Editing a nanobody against a scabies mite MSS4-like protein

The target was the guanine nucleotide exchange factor MSS4-like protein of Sarcoptes scabiei.

Target sequence: MAEPEEICEDPPLKFEVNDAGKNAINVYCKIPGCKSLVFLADCALLEQYERVLPIDKTETLVKRFWRIDNMYQFENVSFTQEADTKDGKIKYLACCDCEYGPIGFQDLDTKICYVACDRVCYADCSSR

Starting nanobody, numbered sequentially along the chain: QVQLQESGGGLVQPGGSLTLSCAASGYTISRKSMGWFRQAPGKENEGVAAINRYDGSTTYADSVKGRFTISRDNAKDTVYLRMNSLKPEDTAIYYCASIIISSDNDFIFFYWGQGTQVTVSS

Backbone model:
């Protein structure tokens, strides 16, 4: 791989939330080489919200989400088929290009989308 | 339009073997998690076998472990289910699906195939 500072990073540091409480920079797929742009800067509100989400044969507790109220603000995202969960009916979100996921979910009652802050990349991770 | 298409089903005697294939159009299934599922008459859909996109690891239902093998050929963009030592209780419609493998052998589904019938009878 490239130099250590060039790998895909975990959720944004404090300076990546702008004055409106939204993502200060673009958000990309976490898979190295994918380069898929999930949403642009200034699209999603940072929300403290705890939910267990599946990932690769396990589950993790996610504590921070990017909230997007309008699904048309996504540049590239795929929705899975409907799933019944303890917290209601949802569709999971995945990278549109490589289908890495789930990166979040859409609540089917409210239509609000939530993208896990730690399942996306905040720099172009592909060539770095 | 994404389509998954199974083939290789048919009528077979108990103890016999079949190999099912799953191919796609409008979609690439190599490097994706895939699973085989079946539905017998009057029963719920059950997972049979799955292959993980990240490490190629495989999982199987207890009822088929040791008898069935899921595999893939990335050059042909095809996923297989080799079924040996078939029993009458293996009679079902078999489906392939593109999935995310979640915890506890649960699955999140993107696309389903049309299904192929497997009938095991003497």
């Amino acid at each position: 791989m490239a130099e250590p500072e060039e790998i895909c990073e975990d959720p944004p540091l404090k300076f990546e939330v702008n004055d409106a409480g939204k993502n200060a920079i673009n958000v990309y797929c976490k898979i190295p080489g994918c380069k898929s742009l999930v949403f642009l800067a200034d699209c999603a509100l940072l929300e403290q919200y705890e939910r267990v989400l599946p990932i690769d044969k396990t589950e993790t507790l996610v504590k921070r989400f990017w909230r997007i109220d309008n699904m048309y603000q996504f540049e590239n995202v795929s929705f899975t088929q409907e799933a019944d969960t303890k917290d209601g009916k949802i569709k999971y979100l995945a990278c549109c290009d490589c289908e890495y996921g789930p990166i979040g979910f859409q609540d089917l009652d409210t239509k609000i989308c939530y993208v896990a802050c730690d399942r996306v990349c905040y720099a172009d991770c592909s060539s770095r | 339009q994404v389509q998954l298409q199974e083939s290789g089903g048919g009528l077979v005697q108990p103890g016999g073997s079949l190999t099912l294939s799953c191919a796609a159009s409008g979609y690439t299934i190599s490097r994706k998690s895939m699973g085989w599922f079946r539905q017998a008459p009057g029963k719920e859909n059950e997972g049979v076998a799955a292959i993980n996109r990240y490490d190629g690891s495989t999982t199987y239902a207890d009822s088929v472990k040791g008898r069935f093998t899921i595999s893939r050929d990335n050059a042909k963009d095809t996923v297989y289910l080799r079924m040996n030592s078939l029993k009458p209780e293996d009679t079902a419609i078999y489906y392939c699906a593109s999935i995310i493998i979640s915890s506890d052998n649960d699955f999140i589904f993107f696309y389903w195939g049309q299904g192929t019938q497997v009938t095991v009878s003497s």

Every structure and binding outcome here was a computational prediction, and none came from an assay.

1. We began with D55L in the nanobody's CDR2, together with S102P and F110Y in CDR3. This variant was predicted to bind far less tightly than the reference, which was then the starting design. No reliable pose emerged, so we had only the old contacts to reason from. Binder D55 had no stable partner, S102 lay against target P54, and F110 rested on target T80, A94 and E99. Proline may have distorted the loop, or the tyrosine hydroxyl may have crowded a snug site, but the effects could not be separated.

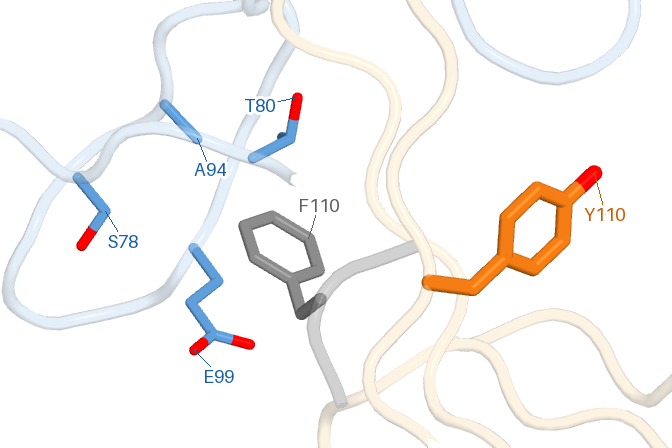
F110Y is overlaid on the earlier pose, with the old side chain in gray, the new one in orange, and target S78, T80, A94 and E99 in blue. In every panel, a dashed line is a polar contact in that particular model; the text follows the consensus of the predictions, so the two can differ.

2. Next came Y54W, D55Y and S57E in CDR2, with I108Q in CDR3. In summary, the prediction was a large setback, again without a dependable pose. In the reference, binder Y54 had leaned on target D56 and Y100, binder S57 had grazed target K57, and D55 had been free. Binder I108 had covered target T80 and Y92. A polar amide may have suited that patch poorly, though the bulkier CDR2 could equally have been responsible.

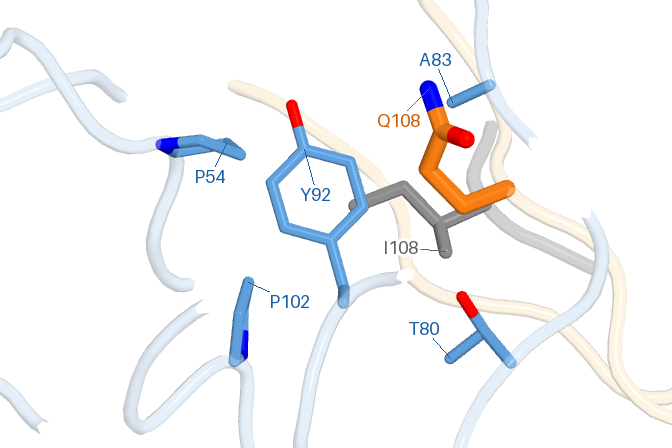
I108Q is overlaid on the earlier pose near target P54, T80, A83, Y92 and P102.

3. Following Y27I, in CDR1, the target was expected to be bound much more weakly than by the reference. The binder's tyrosine had both pressed against target E99 and hydrogen-bonded to it. Isoleucine kept hydrophobic character but offered neither ring nor hydroxyl, and the variant could not be placed with confidence. Hydrophobicity alone was apparently not enough here.

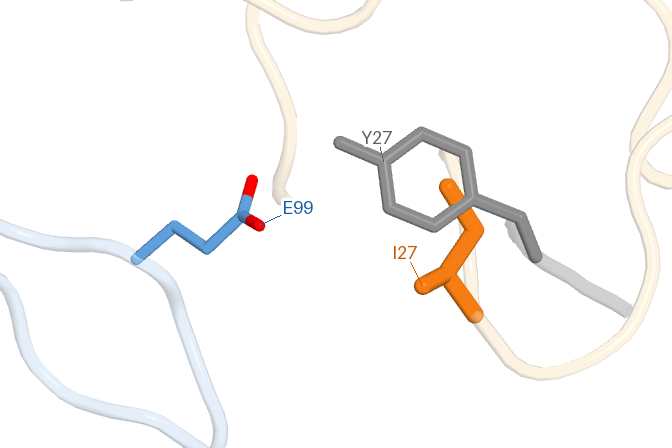
Y27I is shown with target E99.

4. With Y27N, modelled engagement of the target waned sharply, and no trustworthy pose was found. Asparagine could donate a hydrogen bond in principle, but it was much shorter than the tyrosine that had reached target E99. Together with the isoleucine result, this suggested that the reach or shape of the aromatic side chain mattered.

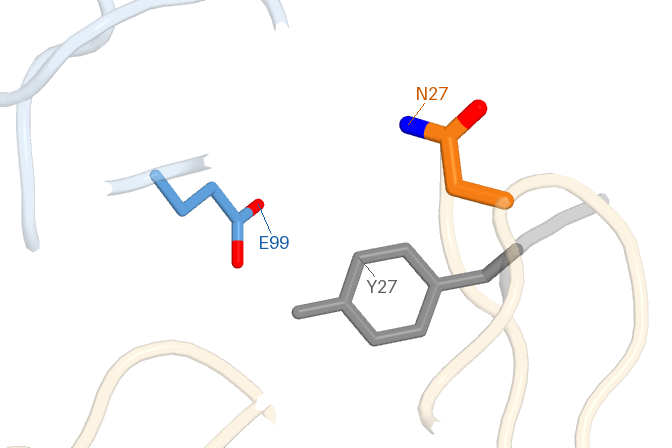
Y27N is overlaid on the earlier pose beside target E99.

5. As for N52D, in CDR2, this variant was predicted to bind more tightly than the reference. The asparagine had hydrogen-bonded to target D56, whereas the aspartate formed a salt bridge with the neighboring K57. Binder Y54 meanwhile loosened from target D56 and Y100. The new charge pair plausibly outweighed those losses, a large change in chemistry for almost no change in size. N52D was carried forward as the new reference.

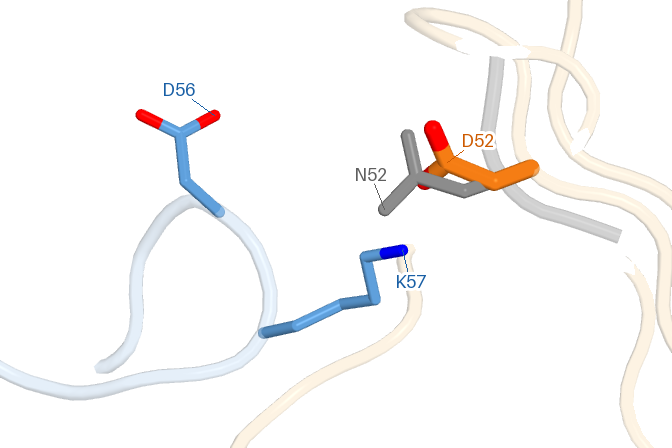
N52D is shown with target D56 and K57.

6. Taken alone, I100H in CDR3 gave a variant that was predicted to bind far less tightly than the reference. The binder's isoleucine had sat on target G101 and P102, a loop surface where glycine exposed the backbone and proline offered a nonpolar ring. Histidine left no convincing pose, perhaps because its polar, flat ring fitted that surface poorly.

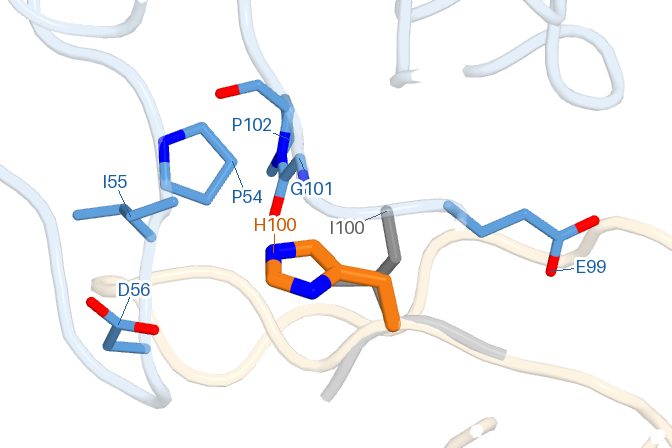
I100H is overlaid on the earlier pose near target P54, I55, D56, E99, G101 and P102.

7. For Y27R, the computed verdict was a major setback. The arginine left the tyrosine's partner, target E99, for a salt bridge with target D97 and a hydrogen bond to the backbone of C96. Binder S98 and Y111 picked up hydrogen bonds to E99, and F110 gained contact with target S78. However, binder I101 lost its backbone hydrogen bond with target K57, and I108 came away from target P54. These contacts did not clearly explain so large a drop, but they showed that an attractive new salt bridge was no guarantee of a better design.

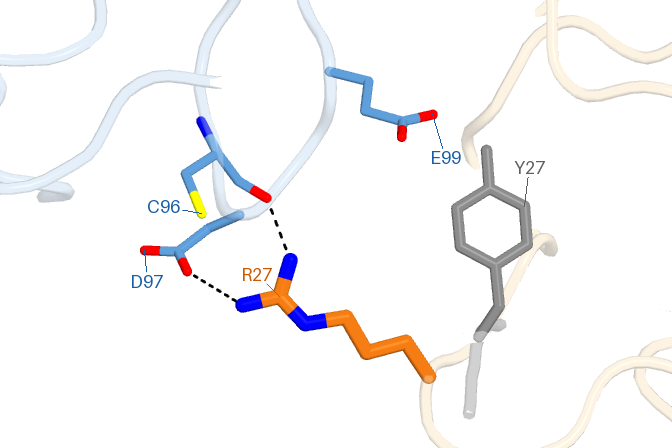
Y27R is shown with target C96, D97 and E99.

8. After the combined edits Y27L, Y54F, I101P and F110L, predicted binding was far worse than for the reference, with no credible pose. Binder Y54 had by now only brushed the target, but the other positions were engaged. Leucine at 27 could not hydrogen-bond to target E99. Proline at 101 lacked an amide hydrogen and might have disturbed the backbone pairing with target K57. Leucine at 110 removed the ring lying on target T80, A94 and E99. Any of these could have contributed.

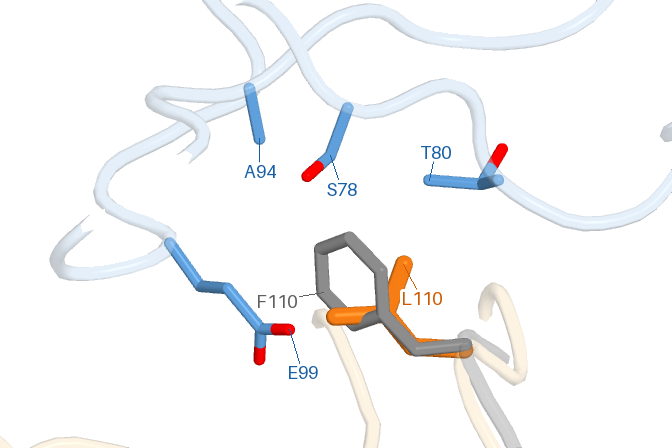
F110L is overlaid on the earlier pose with target S78, T80, A94 and E99.

9. In the I100T variant, computed engagement of the target fell steeply, and the pose was again uncertain. Threonine kept the branching of isoleucine but was smaller and carried a hydroxyl. Since histidine had also fared badly, the surface at target G101 and P102 seemed to prefer a sizeable nonpolar side chain.

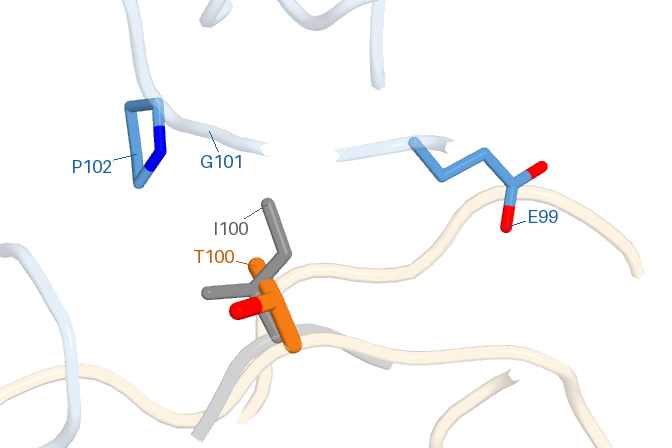
I100T is shown with target E99, G101 and P102.

10. Turning to I100L, S102L and F109P, all in CDR3, the variant was expected to bind more tightly than the reference. Binder L100 retained target G101 and P102 and extended to T80 and Y92. Where serine had met only target P54, binder L102 also reached Y92 and P102. P109 preserved both the packing and the backbone hydrogen bond with target Q81, presumably bonding through its carbonyl. Binder F110 added target S78 and F79, while Y27 stopped packing on E99, I101 lost its backbone bond to K57, and I108 left P54. Fuller nonpolar coverage was a likely explanation, though no single edit could claim the credit. All three entered the reference.

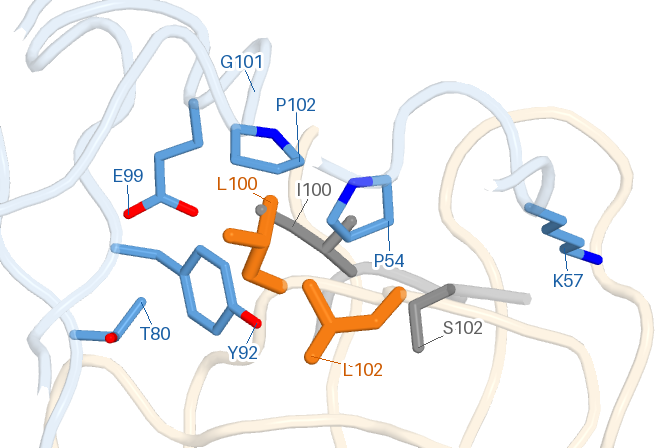
I100L and S102L are shown with target P54, K57, T80, Y92, E99, G101 and P102.

11. Taken together, R31K and K32R in CDR1 and N105T and I108V in CDR3 gave a variant that was predicted to bind more tightly than the reference. Binder positions 31 and 105 had no lasting target contact before or after. R32 kept the lysine's hydrogen bond to the backbone of target D97 and its packing on E99, but not its salt bridge with E99. V108 stayed on target T80 and gave up A83. The contacts did not account for the gain. This variant became the reference, with all four edits.

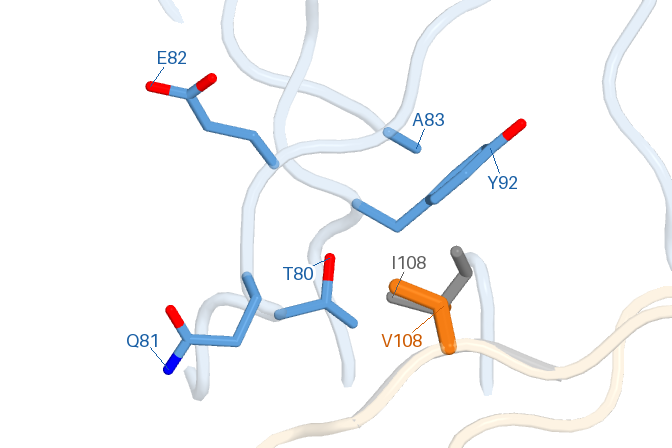
I108V is shown with target T80, Q81, E82, A83 and Y92.

12. The set R32Q, R53P, I99S and L102D, spanning all three CDRs, amounted to a severe predicted setback, and no pose could be trusted. Binder R32 and R53 had hydrogen-bonded to the backbone of target D97 and C98, respectively, while I99 had only skimmed target E99. The edits thus removed positive charge beside an acidic loop. They also put a carboxylate where leucine had covered target P54, Y92 and P102. Either change could have been costly.

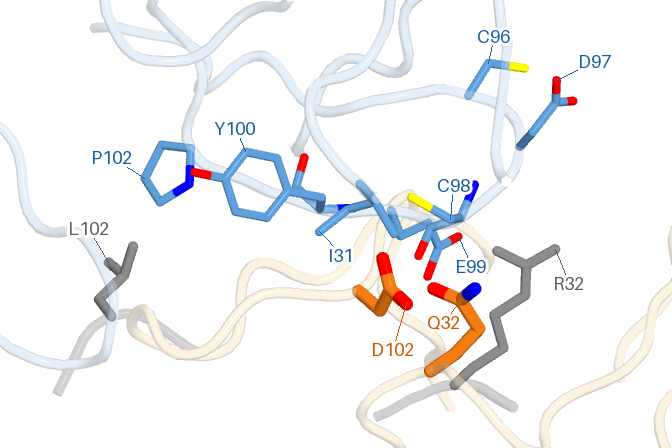
L102D and R32Q are overlaid on the earlier pose with target I31, C96, D97, C98, E99, Y100 and P102.

13. Following T28S, in CDR1, the target was predicted to be bound about as well as by the reference. Neither threonine nor serine made steady contact. The adjacent binder Y27 lost its hydrogen bond to target E99 at no evident cost, which suggested that this bond was not the whole reason for tyrosine's value. The edit was not kept.

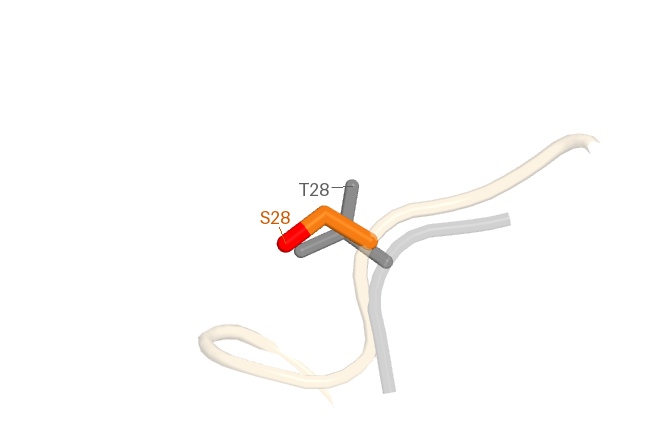
T28S is shown with no target residue close enough to be drawn.

14. With D106V, in CDR3, modelled engagement persisted essentially unchanged. Neither side chain held onto the target, which probably explained why exchanging a charge for a nonpolar group mattered so little. Binder V108 gained contact with target Y92 without an apparent benefit, and the reference stayed as it was.

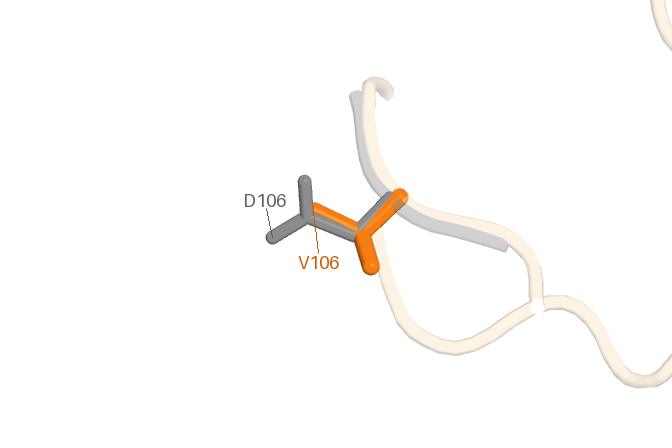
D106V is shown with no target residue near enough to appear.

15. Regarding R53P in CDR2, with S98T, L102Y and Y111I in CDR3, the variant was predicted to bind far more loosely than the reference and had no well-defined pose. Binder S98 had lain lightly against target E99, and Y111 against S78 and E99. Proline removed the arginine that had bonded to the backbone of target C98, and tyrosine may have been too bulky for the leucine's place among target P54, Y92 and P102. R53P had also appeared in variant 12, but never alone, so its role remained unresolved.

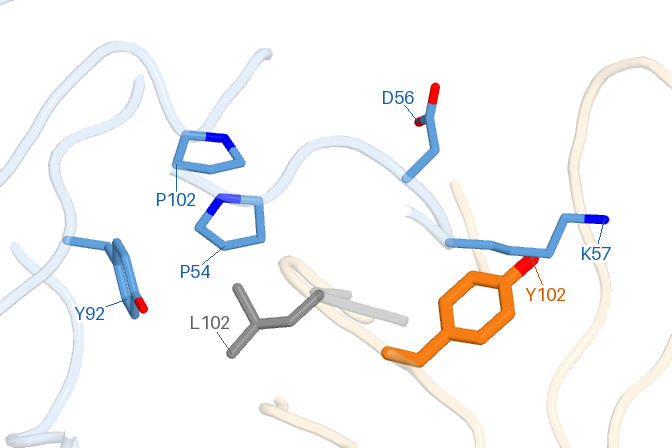
L102Y is overlaid on the earlier pose with target P54, D56, K57, Y92 and P102.

The best design overall was variant 11, carrying R31K, K32R, N52D, I100L, S102L, N105T, I108V and F109P. It was predicted to bind far better than the starting nanobody, with moderate confidence in the modelled interface.

Final sequence: QVQLQESGGGLVQPGGSLTLSCAASGYTISKRSMGWFRQAPGKENEGVAAIDRYDGSTTYADSVKGRFTISRDNAKDTVYLRMNSLKPEDTAIYYCASILILSDTDFVPFYWGQGTQVTVSS

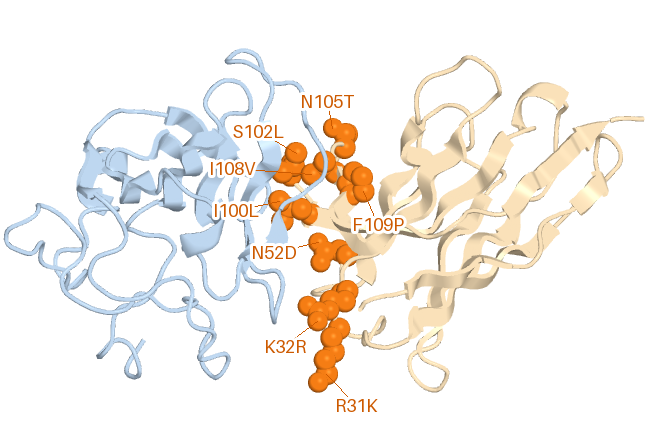
The whole final complex is shown with the target in pale blue, the binder in pale orange, and side chains that differ from the start as orange spheres.

So what did this target want? The predictions favored a nonpolar CDR3 surface, with leucines at binder 100 and 102 covering target P54, T80, Y92, G101 and P102. Beside them, a small aliphatic residue at 108 met target T80, and binder F110 lay across S78, F79, T80, A94 and E99. The backbone at binder 109 and 110 paired with target Q81, and proline was accommodated at 109.

Around that core, the predictions favored aspartate at binder 52 for target K57, which binder S57 and I101 also contacted. They favored retaining tyrosine at 27 beside target E99, and the best design had arginines at 32 and 53 bonding to the backbone of the acidic loop at D97 and C98. The clearest things to avoid were replacing binder Y27 and putting polar residues at 100. Proline at 53, 101 or 102, aspartate or tyrosine at 102, and replacements of F110 appeared only in poorly performing combinations, so those warnings were less certain.